Interviewer: The target is a transcriptional regulatory protein from Clostridiaceae.

Target sequence: MSFMTTAKKLKAYRCLRGAKQEDIARLIGVSLNTYNFKENGKKSFTLNEAKIISDFFDTTIDELFFKRNGQL

Starting minibinder: MEGYSPEERKKILKKISIIKSKLVDEVLAIFLKLNEASNLAIEKGASDEIIAKLEKAMNFQRASLKELRKLPSQ

Computed backbone of the complex, before any changes:
Amino acid sequence: MSFMTTAKKLKAYRCLRGAKQEDIARLIGVSLNTYNFKENGKKSFTLNEAKIISDFFDTTIDELFFKRNGQL
Amino acid sequence: MEGYSPEERKKILKKISIIKSKLVDEVLAIFLKLNEASNLAIEKGASDEIIAKLEKAMNFQRASLKELRKLPSQ
Repeated sequence: MSFMTTAKKLKAYRCLRGAKQEDIARLIGVSLNTYNFKENGKKSFTLNEAKIISDFFDTTIDELFFKRNGQL
Repeated sequence: MEGYSPEERKKILKKISIIKSKLVDEVLAIFLKLNEASNLAIEKGASDEIIAKLEKAMNFQRASLKELRKLPSQ
């Protein structure tokens, strides 16, 4: 049973949509390189970016960015 | 949830929410593995039948996630 980080959740949701990193980068107005760093946890998302991404994936900021399995 | 105190109801809903969160994560993890297998199958020229079965399995995971998200959240 694997622990789902935000990075893995973002990848999973992107793949569910058939979207690439560049599509999400365009959605939130950052470069592909910047999005790659954010997706891999090397750079944080702003609250506005998190809301746009969560809305796009039809989920919540809590589920995607804050409720990591195994954390209380 | 008649017959339970407010404290008991809160505890039950919290337990359901935790289970929901774990199940969502498990479905997402399975989906990622299926997607990796599908990409490999396409790359290696697997038969259309193999690719279709992997895509069907991925669609089952999409449906499962949709239903799981209908469970209560806390």

Designer: Every structure and binding effect we discuss is computed, not measured.

Interviewer: The first trial is L to Y at position 28, where the binder's leucine, in helix 1, rests against target M4, A12 and Y13. Is the variant worth pursuing?

Designer: No, it is predicted to bind far worse, so the starting design remains the baseline. No reliable bound arrangement emerges. Tyrosine's large, polar-tipped ring probably overfills the space leucine occupies.

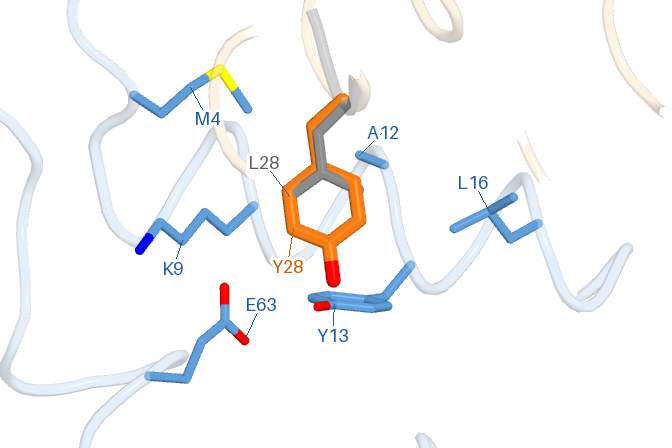
L to Y at position 28, overlaid on the earlier pose, with the old side chain gray, the new one orange, and target residues including M4, A12 and Y13 blue. Throughout, dashed lines are the polar contacts of just the one model drawn; some don't hold up in repeat predictions, and the text doesn't count them.

Interviewer: How does L to I at position 68, a helix 2 site without steady target contact, stack up against the baseline?

Designer: Roughly level in predicted binding, and it isn't kept. Isoleucine doesn't engage the target either, so exchanging similar hydrophobic residues here seems to matter little.

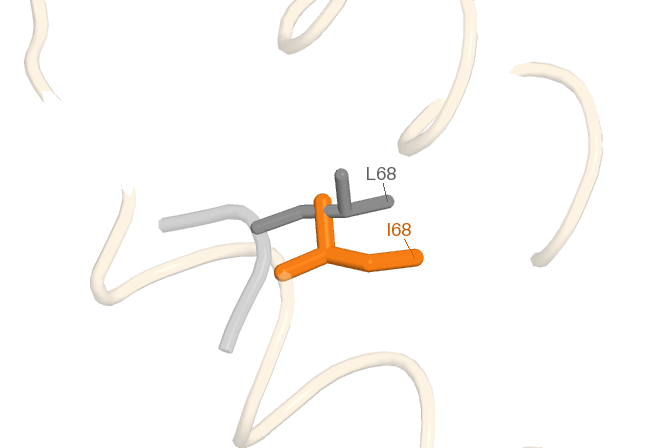
L to I at position 68, with no target residue close enough to draw.

Interviewer: Binder N35, in helix 1, lies against target C15. Does N to H at position 35 hurt binding?

Designer: No, it is predicted to help, and becomes the baseline. Histidine also meets C15, while binder R69 gains a hydrogen bond to the backbone of target D58. The ring may cover the cysteine better, but the benefit could be indirect and depend on the surrounding sequence.

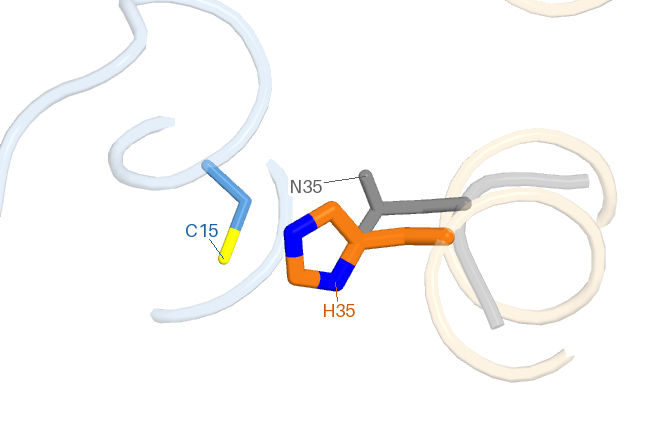
N to H at position 35, beside target C15.

Interviewer: Binder V24 only grazes target Y13 and E63. Is V to I at position 24 worth pursuing?

Designer: Not for binding, which is predicted to be about the same, so valine stays. Isoleucine brushes the same pair, and binder A29 loses contact with target M4. The extra carbon apparently fills nothing useful.

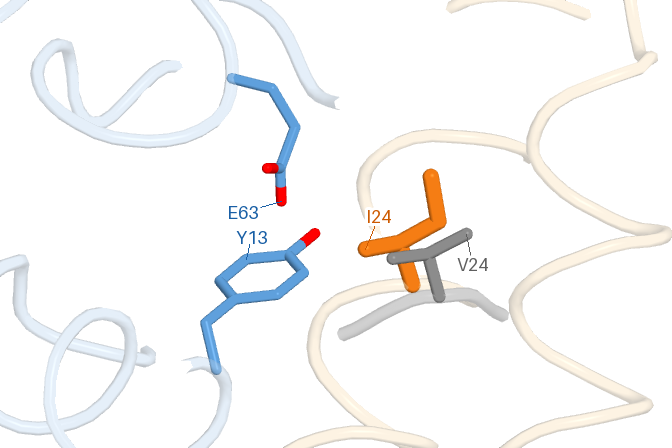
V to I at position 24, near target Y13 and E63.

Interviewer: This trial combines S to Y at position 21, D to M at 25, F to Y at 31 and L to W at 32. Binder S21 skims target R68, and D25 forms a salt bridge with target K9 near the like-charged E63. Binder F31 covers target C15 and L16, and L32 meets target K8, K11 and A12. How does the variant compare?

Designer: Far behind in the prediction, and it is dropped. There is no dependable pose. Losing a charge pair or crowding the interface with larger side chains could be responsible, but no single mutation can be blamed.

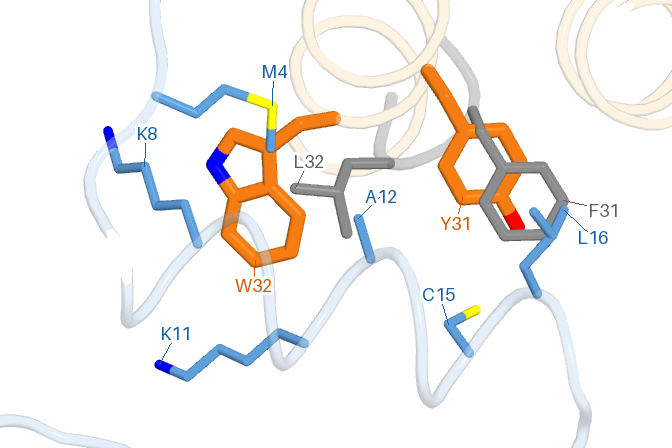
L to W at position 32 and F to Y at 31, with target K8, K11, A12, C15 and L16.

Interviewer: Does L to F at position 28 hurt, replacing the leucine that touches target M4, A12 and Y13?

Designer: Yes, predicted binding suffers greatly, so leucine stays. The binder finds no convincing placement. Phenylalanine lacks tyrosine's hydroxyl yet also fails, which points to the ring's size or shape as the problem.

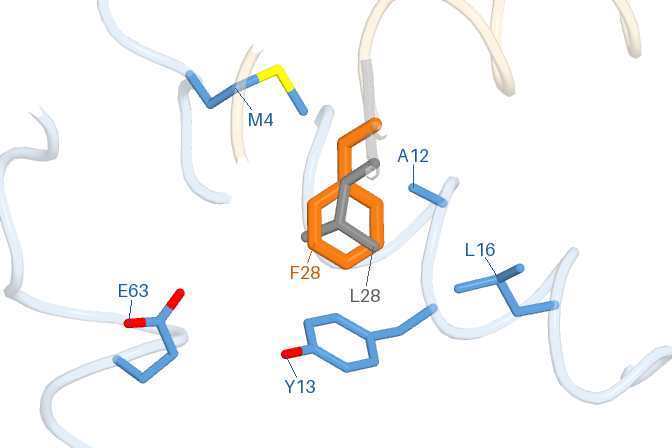
L to F at position 28, among target M4, A12, Y13 and L16.

Interviewer: Take L to V at position 32 with L to M at 65. Binder L32 sits against target K8, K11 and A12, while L65, in helix 2, brushes target Y13 and L16. Is the pair worth pursuing?

Designer: No, modelled binding is far worse, and neither is kept. The pose is uncertain. Shorter, beta-branched valine may fail to reach the lysines' hydrocarbon stems and suits helices less well, though the methionine could also contribute.

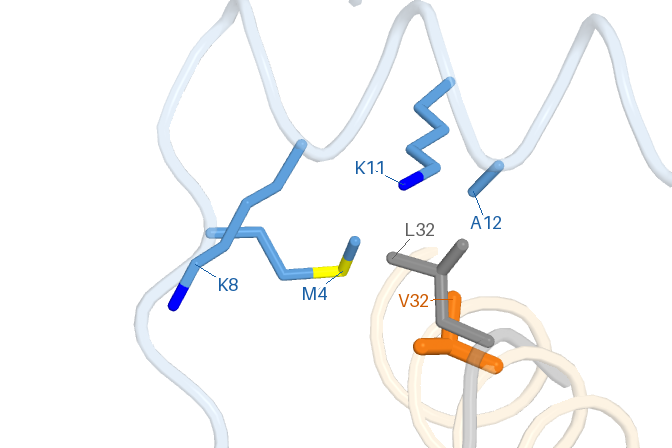
L to V at position 32, with target M4, K8, K11 and A12.

Interviewer: How does D to H at position 25 with E to D at 26 stack up? Binder D25 pairs with target K9 near E63, and binder E26 touches target M1.

Designer: Behind the baseline in predicted binding, so both are discarded. H25 hydrogen-bonds to target K9 and E63 and leans on K9 and R68. Binder D26 hydrogen-bonds to target S2, while binder A29 loses target M4. The new bonds may not repay the lost salt bridge, but the mutations aren't separated.

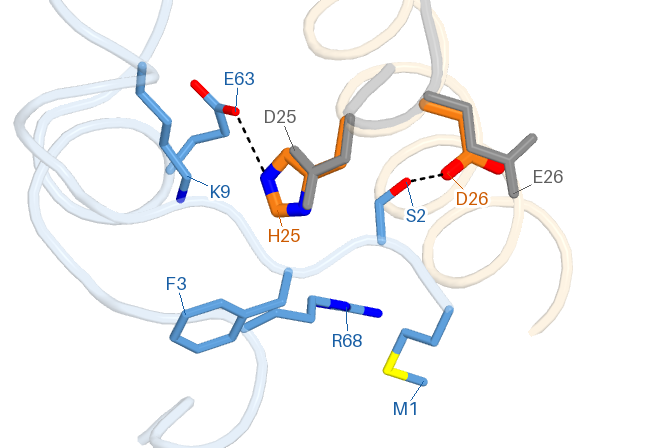
D to H at position 25 and E to D at 26, with target M1, S2, K9, E63 and R68.

Interviewer: Binder I30, in helix 1, has no consistent target contact. Does I to T at position 30 hurt?

Designer: No, it improves predicted binding and is carried forward. Threonine has no steady partner either. Binder D25 gains a salt bridge with target R68, while binder L28 and A29 lose contact with target M4. The helix may settle differently, but these contacts don't clearly explain the gain.

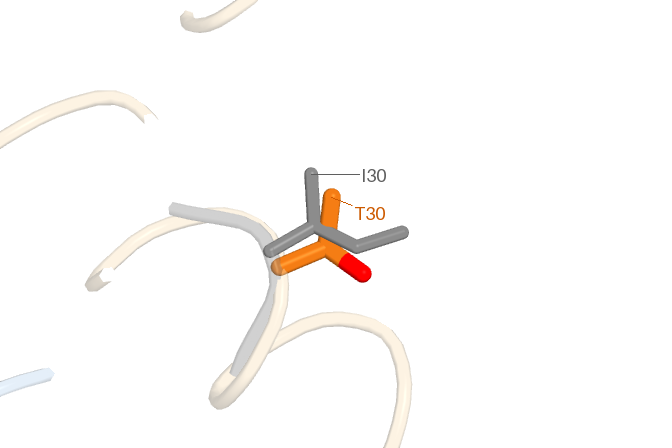
I to T at position 30, with no target residue within drawing range.

Interviewer: Now come K to A at position 22, A to L at 29, F to L at 31 and R to W at 62. Binder K22 touches target R68, A29 grazes target M4, and F31 covers target C15 and L16. Binder R62 rests on that L16 and hydrogen-bonds to its backbone. Is this worth pursuing?

Designer: No, it is expected to bind far worse, and the baseline stands. No trustworthy complex forms. Disturbing both residues that hold target L16 is one plausible cause, though any of the mutations might contribute.

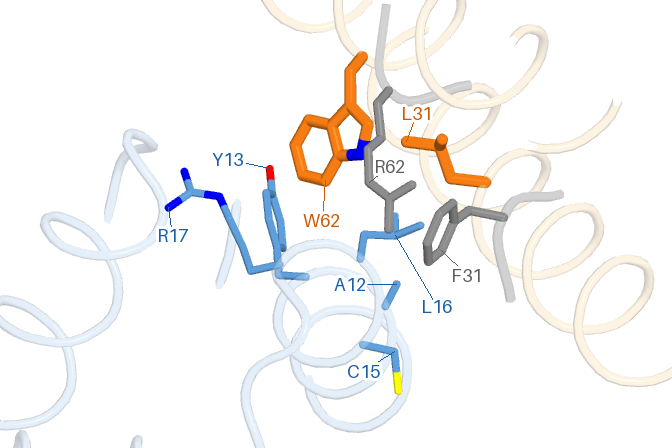
R to W at position 62 and F to L at 31, around target C15, L16 and R17.

Interviewer: Consider S to E at position 21, K to Q at 22, F to W at 31 and R to W at 69. Binder S21 and K22 touch target R68, and F31 meets target C15 and L16. Binder R69 lies against target Y13, hydrogen-bonding to it and to the backbones of target F57 and D58. Where does this variant stand?

Designer: Far behind in computed binding, so it is set aside. Its placement is unresolved. Tryptophan cannot reproduce arginine's spread of hydrogen bonds, which may matter, but that mutation isn't isolated.

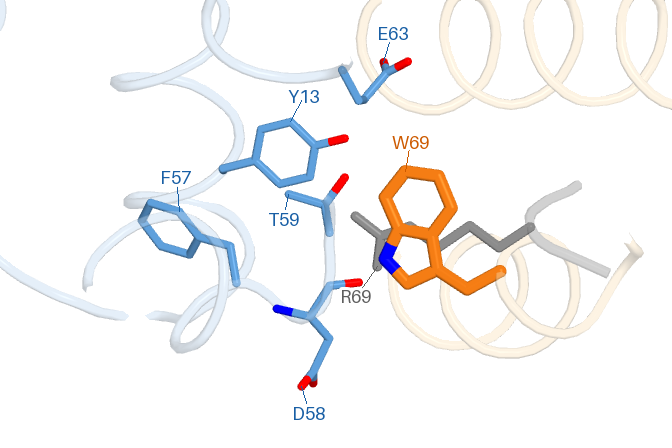
R to W at position 69, with target Y13, F57, D58 and E63.

Interviewer: Does E to D at position 36 hurt? That helix 1 glutamate has no stable target partner.

Designer: No, predicted binding is essentially unchanged, and the baseline stays. Aspartate forms a salt bridge with target K11, and binder A29 regains target M4. A surface charge pair may earn little because water already accommodates both charges.

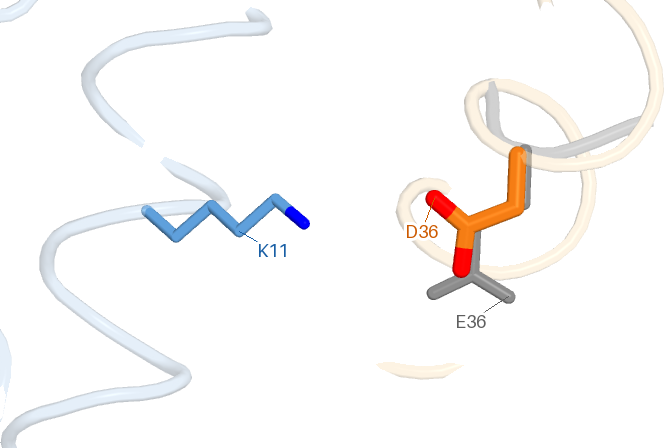
E to D at position 36, beside target K11.

Interviewer: Is M to L at position 1 with L to K at 40 worth pursuing? Neither the binder's M1, in a loop, nor its L40, in helix 1, steadily touches the target.

Designer: Yes, it is predicted to bind better, and both join the baseline. Neither new residue engages the target. Binder L65 gains contact with target Y13, while binder R69 loses its hydrogen bond to Y13 and nears the like-charged target R17. Binder D25 loses its bridge to target R68. These mixed shifts leave the improvement unexplained.

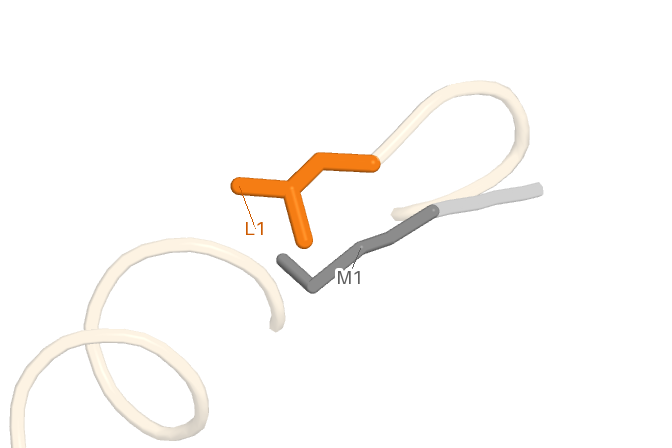
M to L at position 1, with the old binder laid onto the new pose and no target residue near enough to draw.

Interviewer: How about K to F at position 22, E to L at 26, E to D at 36 and S to H at 38? None of these helix 1 sites now has steady target contact. How does that stack up?

Designer: Ahead in predicted binding, so all are carried forward. F22 and L26 both settle against target F3, while binder D36 and H38 make no lasting contact. Binder S21 gains a hydrogen bond to the backbone of target M1, and binder D25 touches and hydrogen-bonds to target S2. A hydrophobic cradle for the target's N-terminal loop is a likely explanation, though no mutation earns individual credit.

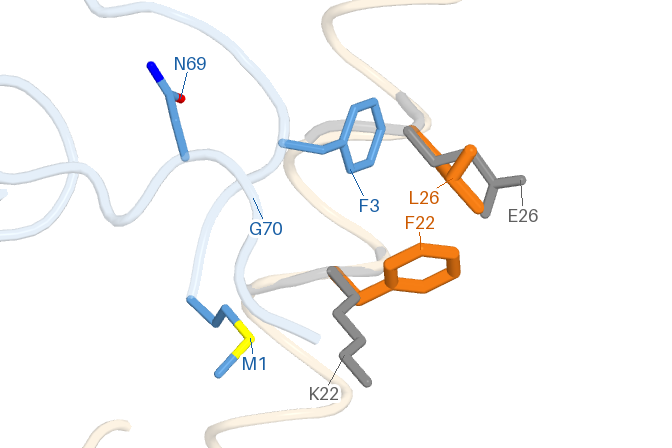
K to F at position 22 and E to L at 26, with target M1, F3, N69 and G70.

Interviewer: Next are S to N at position 21, L to Q at 32, Q to A at 61 and R to D at 69. Binder S21 bonds to target M1's backbone, L32 meets target K8, K11 and A12, and R69 bonds to target Y13. Binder Q61 has no regular partner. Does this hurt?

Designer: Yes, modelled binding falls sharply, and none is kept. No credible pose remains. A polar group at a hydrophobic contact, or a negative charge near target E63, could be costly, but their effects can't be separated.

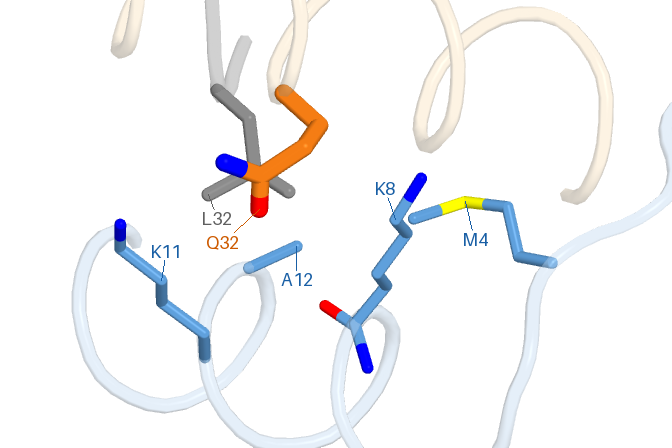
L to Q at position 32, with target M4, K8, K11 and A12.

Interviewer: Is S to A at position 21 with F to H at 31 worth pursuing? The serine bonds to target M1's backbone, and the phenylalanine covers target C15 and L16.

Designer: No, predicted binding is worse, so the baseline holds. Alanine loses the hydrogen bond, while histidine still meets C15 and L16. Binder L65 loses target L16, and binder L28 gains target K9. The more polar ring may suit this hydrophobic patch less well, although removing serine could also matter.

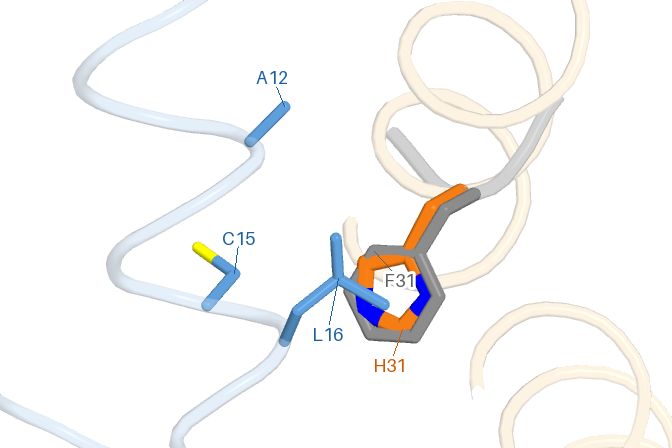
F to H at position 31, with target A12, C15 and L16.

Interviewer: H to N at position 35 restores the original residue where histidine touches target C15. How does it compare with the baseline?

Designer: Roughly level in the prediction, and histidine stays. Asparagine also touches C15, whose backbone gains a hydrogen bond from binder R62. Binder S21 loses its bond to target M1, and binder D25 loses its packing against target S2 and its bond to F3's backbone. Histidine's earlier advantage seems to depend on context.

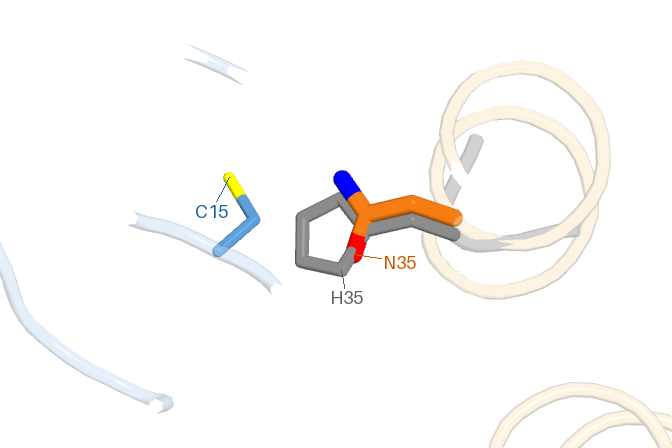
H to N at position 35, beside target C15.

Interviewer: Which design comes out best overall?

Designer: The current baseline, carrying L1, F22, L26, T30, H35, D36, H38 and K40. It is predicted to bind far better than the start, with a confidently modelled interface.

Final sequence: LEGYSPEERKKILKKISIIKSFLVDLVLATFLKLHDAHNKAIEKGASDEIIAKLEKAMNFQRASLKELRKLPSQ

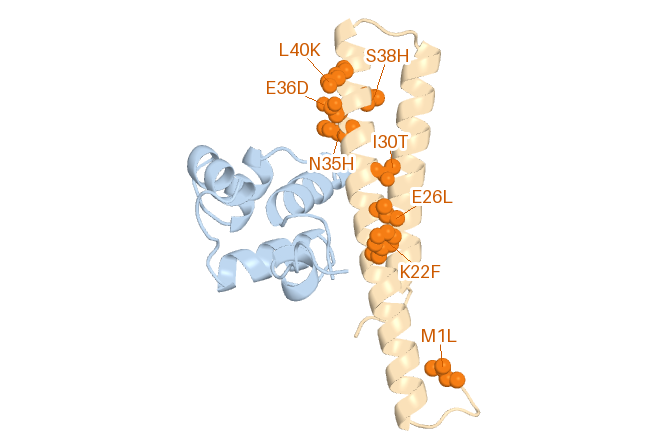
The whole final complex, with the target pale blue, the binder pale orange, and side chains that differ from the start as orange spheres.

Interviewer: What does this target want from a binder?

Designer: The predictions favor a closely fitted hydrophobic face on helix 1: L28 against target M4, A12 and Y13, F31 over target C15 and L16, and L32 against target K8, K11 and A12. The evidence is cleanest at 28, since 31 and 32 change only alongside other positions. Binder F22, L26 and A29 extend that face around target F3, while position 35 accepts histidine or asparagine in the final design.

Around this core, the favored design keeps aspartate at 25 for target K9. Helix 2 supplies leucine at 65 against target L16, and arginines at 62 and 69 that hydrogen-bond to target L16's backbone and to target Y13.

The predictions argue against phenylalanine or tyrosine at 28, and against combinations that replace binder D25, F31, L32 or those arginines. They favor preserving the core and varying its surroundings, without counting on an extra hydrogen bond or salt bridge to bring a gain.